Interviewer: The target is an ArsC family transcriptional regulator: MLKFYGIKNCNSVKKAMDYLNSKQIEFEFLDIKKLDEETLDFWLSKRSVLELVNTAGMSARKLGLNKEKLQNLSQDEIKVMILQNPTLIKRPLIVKDDEVFIAKEYESF

The starting design is an 88-residue minibinder: SLSKKQKERLKELLKVLKELEKGKKKKKPEEYFEKIVERVGKRDFDGIIDEIYKAFKKEKNKEEKEFIAKRGLIILMLLARILIKKLQ

Modelled complex:
Amino acid sequence: MLKFYGIKNCNSVKKAMDYLNSKQIEFEFLDIKKLDEETLDFWLSKRSVLELVNTAGMSARKLGLNKEKLQNLSQDEIKVMILQNPTLIKRPLIVKDDEVFIAKEYESF
Amino acid sequence: SLSKKQKERLKELLKVLKELEKGKKKKKPEEYFEKIVERVGKRDFDGIIDEIYKAFKKEKNKEEKEFIAKRGLIILMLLARILIKKLQ
């Protein structure tokens, strides 16, 4: 069963759910705002912070984040930033077969 | 910069937070979080603790309040580690 992390009122999340439903792919919807440390550790073990964080989004703009700043953060600083601001993560984030897929990557399923 | 005594206090706080996180002390996270925020001081982390504390106090739902406290304790542990490393 796929783990699908997102926010219910997000257009990109809705499009992804519609795609998975059209392919009859089952998934568990999980609220990304409920992100915990163990889950984040797993995501970071599979993808870099530069891949996971949407630096072009409103959450990043409010924090003044860009790629250069992300590259200068320690691991603990990255975790504080993301746990405090889970909407920084590109949506949807899907865990399938112990791999992490983000944004439109589900289109290959 | 932190004194030697302040560094030792932070290391002791980290030990307490780790024990609570692993469930070795069966205290309610919301009670523990509130007391720890009083000790750490809100100004030390650019308002991050203050934001979490405001959300914690504002939340009426018991399960959501517990979640905010649990995540807040994890963030406090990470912030304490960051501070200790910057002082080395």

Where do they meet?

Designer: Mostly along the binder's fourth helix. Its I75, L78 and L79 cover a patch around target V80 and L83, while its R71 hydrogen-bonds to the target backbone. On either side, binder E64 pairs with target K34, and binder R81 and K85 with target D76. All structures and outcomes here are computed predictions, untested by experiment.

Interviewer: Does E8K reduce the binder's affinity for the target?

Designer: No, predicted affinity stays about the same. Position 8, in the binder's first helix, makes no lasting target contact with either charge. The starting design stays.

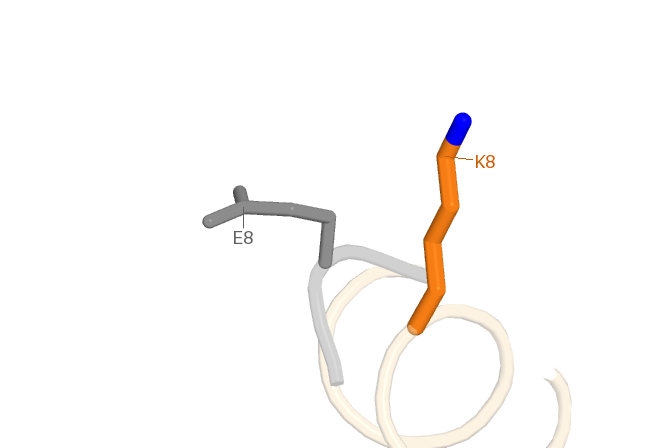
E8K, with the old side chain gray and the new one orange; target residues, blue in close-ups, are too distant to appear. Each close-up shows one of several predicted models, with close polar atoms joined by dashes; the discussion ignores those that don't recur across predictions.

Interviewer: E38K would impair recognition of the target. True?

Designer: Not true; recognition is predicted to improve. Neither side chain at this second-helix position steadily touches the target, so the contacts don't explain the gain. E38K is carried forward.

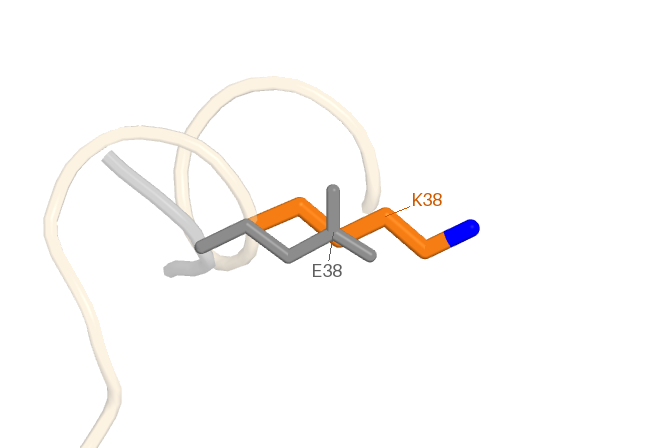
E38K, with no target residue near enough to draw.

Interviewer: What does F67V+L79K do to affinity?

Designer: It lowers predicted affinity sharply, and the candidate has no reliable placement on the target. In the best design so far, binder F67 rests against target K34 and binder L79 against target V80. Shrinking the ring or putting a charge against valine could each be costly.

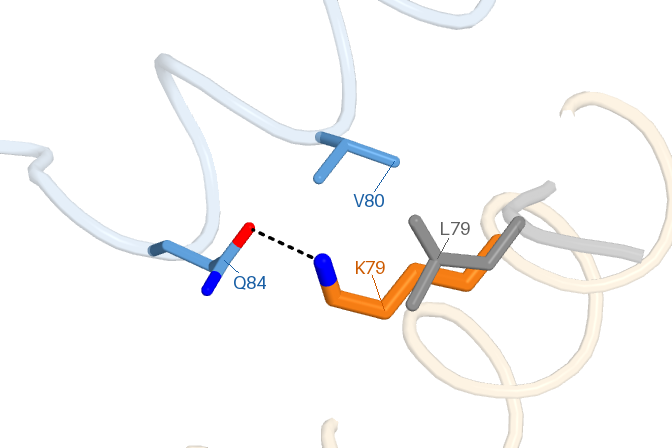
L79K, with target V80 and Q84.

Interviewer: Should the K86L candidate bind worse than the best design so far?

Designer: Yes, far worse in the prediction. K86, near the end of the binder's fourth helix, only grazes target E77, and leucine holds no steady contact. Binder R81 also ends up near the like-charged target K79. A poorer charge balance may contribute, though the loss is larger than the contacts suggest.

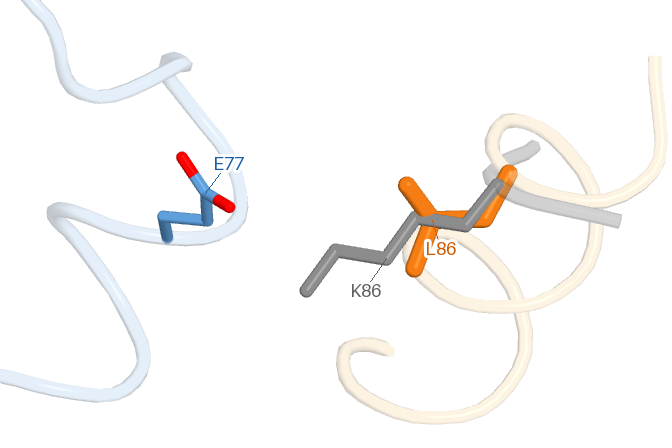
K86L, with target E77.

Interviewer: Does E51K+L78K reduce affinity?

Designer: Yes, modelled affinity drops greatly. On the binder's third helix, E51 hydrogen-bonds to target Q84, which lysine hardly reaches. Binder L78 sits against target D76, K79 and V80. Lysine there gains salt bridges to target E37 and D76, but brings its charge close to target K79. The new bridges apparently cannot offset the combined costs.

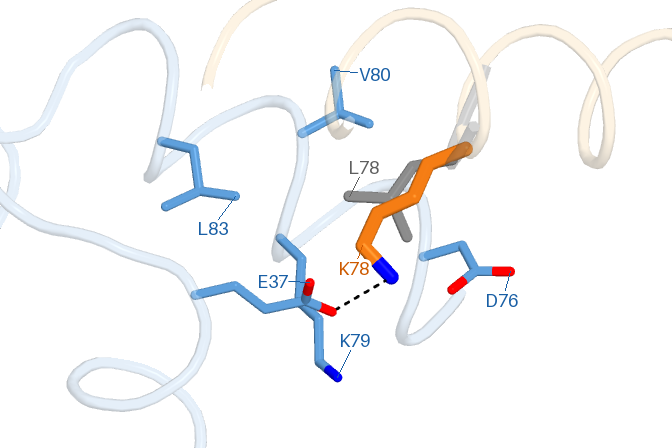
L78K, with target E37, D76, K79, V80 and L83.

Interviewer: Suppose I say F67Q+I75Q would impair recognition. True?

Designer: True, predicted recognition suffers badly, with no dependable bound arrangement. These replacements remove the binder's ring beside target K34 and its isoleucine against target L83 and Q84. Polar glutamine probably covers those surfaces poorly, though the two effects can't be separated.

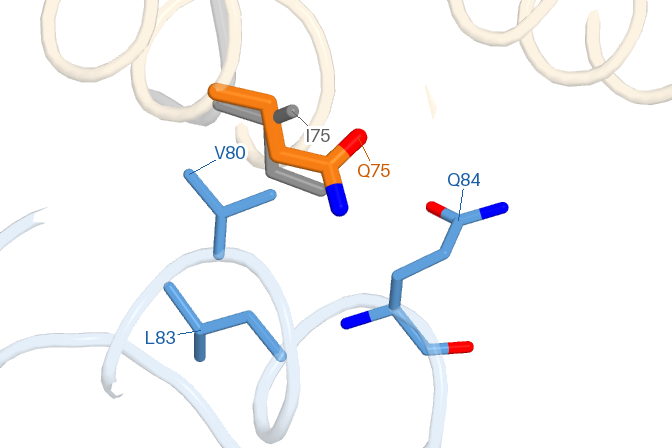
I75Q laid onto the earlier design's pose, with target V80, L83 and Q84.

Interviewer: What happens to affinity with E64H+I82T?

Designer: It is predicted to fall steeply, and the docking becomes uncertain. Binder E64 normally forms a salt bridge with target K34, while binder I82 lies against target D76 and E77. Histidine lacks the negative charge and threonine offers less nonpolar surface, so both ends of the contact helix may loosen.

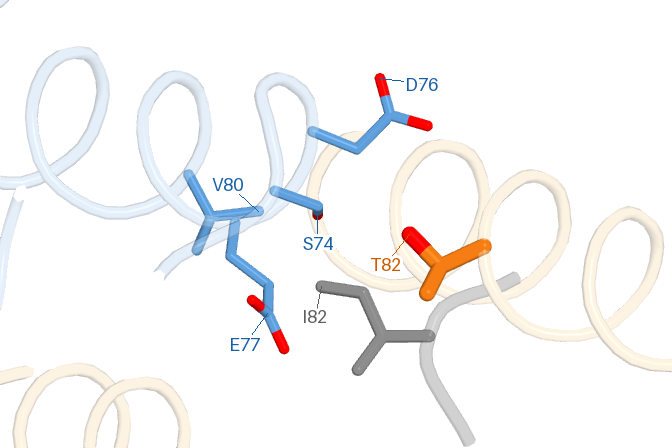
I82T, with target S74, D76, E77 and V80.

Interviewer: In deciding what to keep, should we expect L78H+R81H to bind worse than the best design so far?

Designer: Yes, weaker binding is expected. Binder H78 hydrogen-bonds to target E37 and D76 but lacks leucine's contact with target V80. Binder H81 still touches target D76, without arginine's salt bridge. Binder R71 adds a backbone hydrogen bond to target L35, yet the new bonds seem not to repay the lost packing and charge pairing.

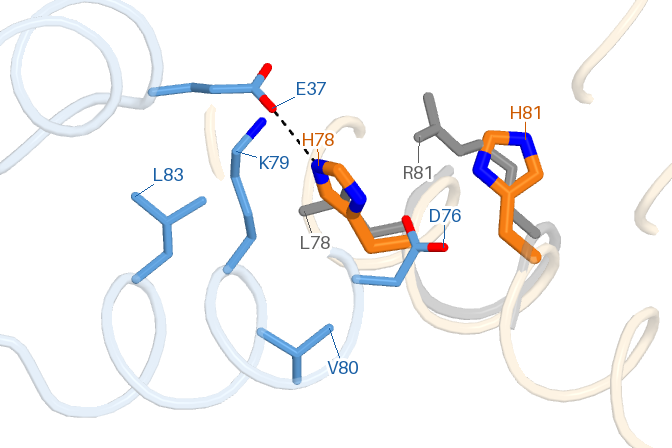
L78H+R81H, with target E37, D76, K79, V80 and L83.

Interviewer: Does R71V reduce affinity?

Designer: Yes, the computed loss is large, and no convincing complex remains. Binder R71 hydrogen-bonds to the backbone of target K33 and L83 and also lies against that leucine. Valine has neither the reach nor the side-chain donors to do this. As a lone replacement, it singles out the arginine as a likely anchor.

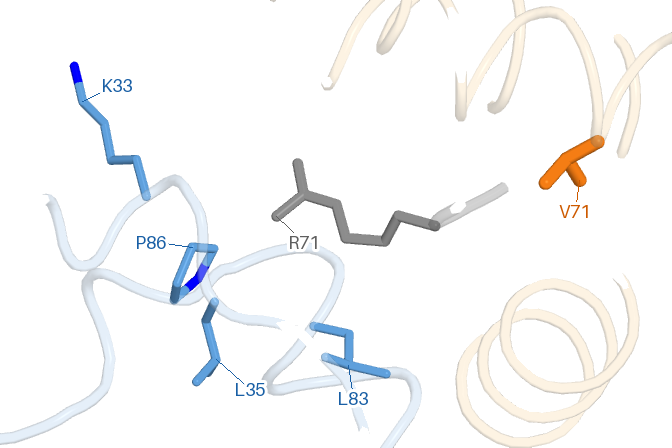
R71V laid onto the earlier design's pose, with target K33, L35, L83 and P86.

Interviewer: I48T+E51L would impair recognition. Is that true?

Designer: True, and severely so in the prediction. Both sit on the binder's third helix. I48 brushes target V80 and Q84, whereas threonine brushes only Q84. Leucine at binder position 51 loses the hydrogen bond to that glutamine. A weaker hold around target Q84 is a plausible cause.

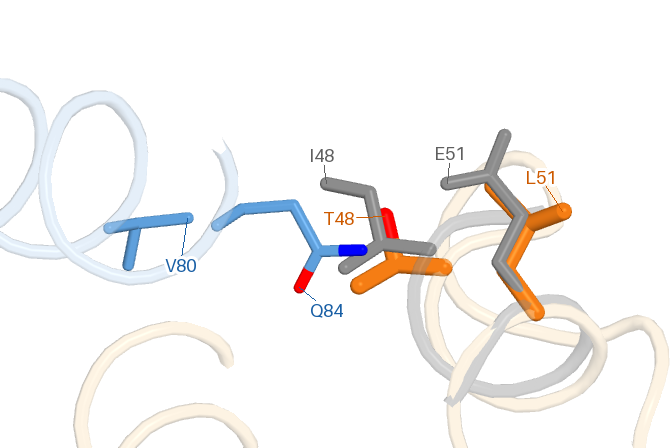
I48T+E51L, with target V80 and Q84.

Interviewer: What does L14K+I74V do to affinity?

Designer: It raises predicted affinity. Binder position 14, in the first helix, has no steady target contact before or after, and valine at 74 leans on target E37 as isoleucine does. Binder R71 gains a hydrogen bond to the backbone of target L35, perhaps through a small shift in fit. Neither replacement can take sole credit, and both join E38K.

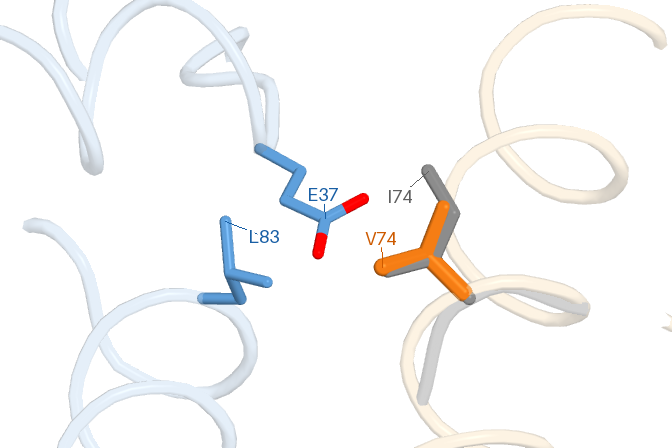
I74V, with target E37 and L83.

Interviewer: Should K26E bind worse than this new best design so far?

Designer: No, its modelled binding is about the same. This binder loop position has no persistent target contact as lysine or glutamate, which fits the indifference to charge. The replacement isn't kept.

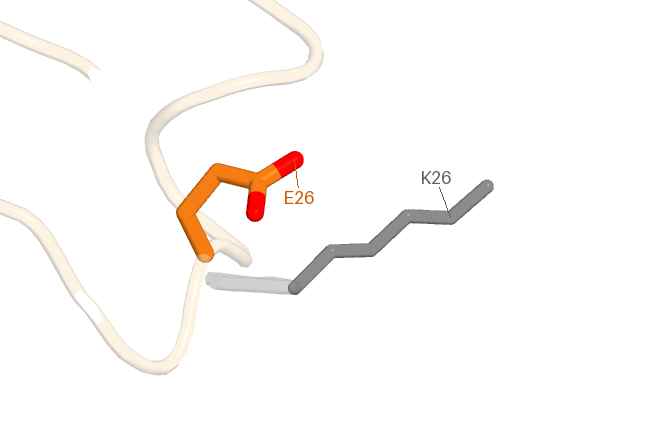
K26E, with no target residue close enough to show.

Interviewer: Does L78P+R81V reduce affinity?

Designer: Yes, predicted affinity falls a long way, and the binder finds no settled position. It gives up the leucine against target D76, K79 and V80, along with the arginine paired with target D76. Proline also lacks the backbone hydrogen that helical bonding needs, so it may distort the fourth helix.

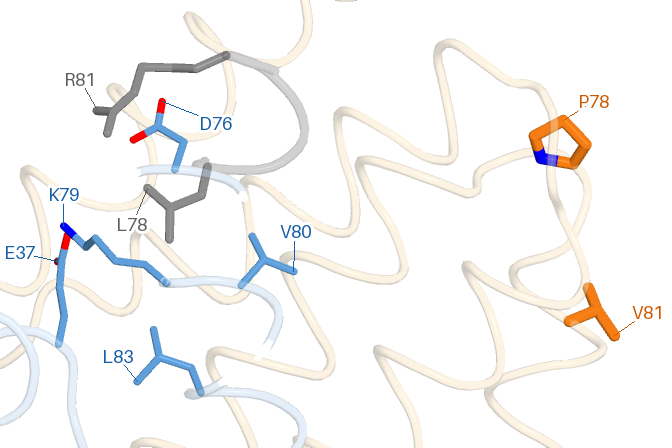
L78P+R81V laid onto the earlier design's pose, with target E37, D76, K79, V80 and L83.

Interviewer: V16L+M77R would impair recognition. True?

Designer: Not true; modelled recognition improves. Binder M77 has no steady target contact, but arginine reaches from the fourth helix to form a salt bridge with target E37. Binder position 16, in the first helix, stays out of the interface, and binder I48 takes over from I52 against target Q84. The bridge is an appealing explanation, but no candidate isolates it. Both replacements are carried forward.

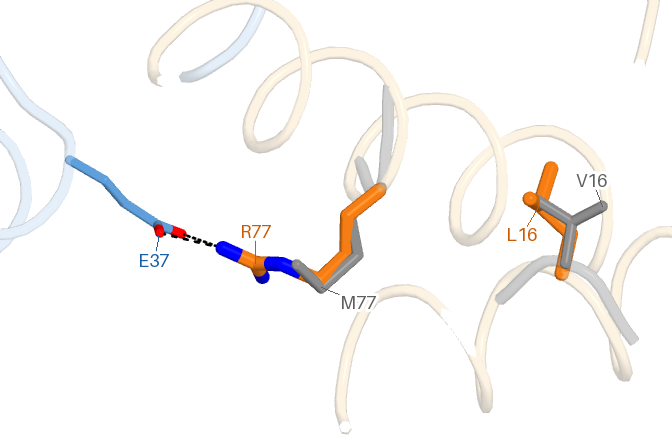
V16L+M77R, with target E37.

Interviewer: How does R71W+I82N affect affinity?

Designer: It lowers computed affinity greatly, leaving no trustworthy bound structure. Tryptophan is large, but is unlikely to reproduce binder R71's hydrogen bonds to the backbone of target K33 and L83. Asparagine may also weaken the packing that binder I82 provides against target D76 and E77.

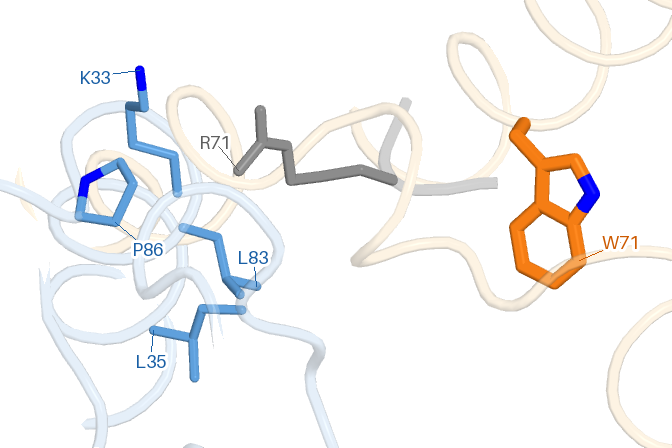
R71W laid onto the earlier design's pose, with target K33, L35, L83 and P86.

Interviewer: Would F67L+L78E bind worse than the best design so far?

Designer: Yes, it is expected to bind far worse, and its placement is unresolved. Leucine at binder position 67 offers target K34 less surface than the aromatic ring. Glutamate at binder position 78 would put a negative charge near target E37 and D76, where leucine supplies nonpolar packing. Either could contribute.

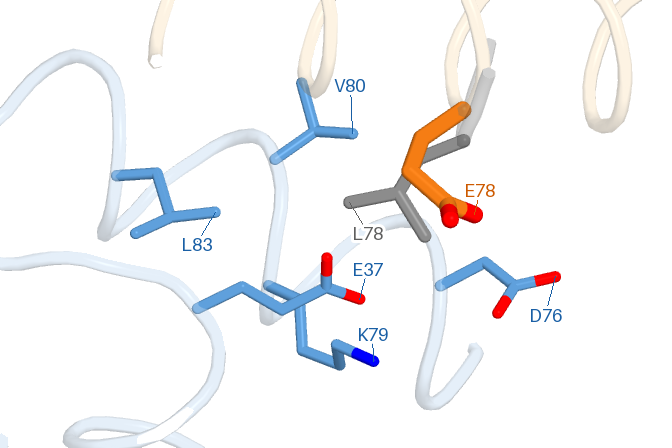
L78E, with target E37, D76, K79, V80 and L83.

Interviewer: Which design comes out best overall?

Designer: The one carrying L14K+V16L+E38K+I74V+M77R, which is predicted to bind far better than the start, with a confidently modelled interface. Its sequence is: SLSKKQKERLKELKKLLKELEKGKKKKKPEEYFEKIVKRVGKRDFDGIIDEIYKAFKKEKNKEEKEFIAKRGLVILRLLARILIKKLQ

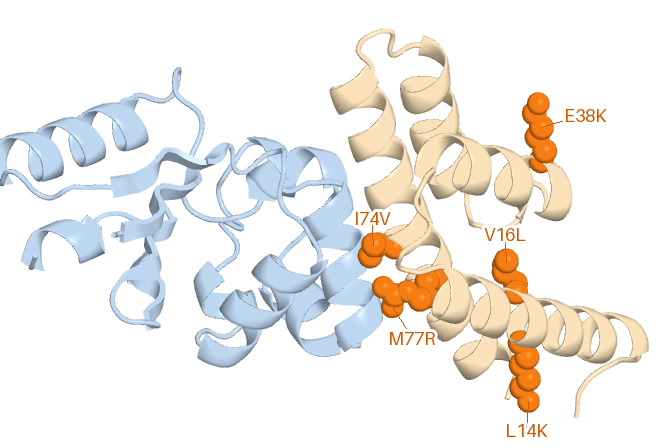
The whole final complex, with the target pale blue, the binder pale orange and side chains that differ from the start as orange spheres.

Interviewer: So what does this target want from a binder?

Designer: The predictions favor a helix with a nonpolar center: binder I75 on target L83, L78 and L79 around target V80, and I82 against target D76 and E77. They also favor arginine at binder position 71 for reaching the target backbone. Around that center, binder F67 lays a ring against target K34, V74 meets target E37, and I48 meets target Q84.

At the rim they favor complementary charges. In the final model, binder E64 pairs with target K34, R77 with target E37, R81 with target D76, and K86 with target E77.

They argue against giving up binder R71 or K86, where single replacements each bring a large predicted loss. They also disfavor polar or charged side chains in the nonpolar center, even ones that form new bonds, and proline in the contact helix. Changes to binder E51, E64, F67 or R81 deserve caution too, although that evidence, like the evidence for the center, comes from paired replacements.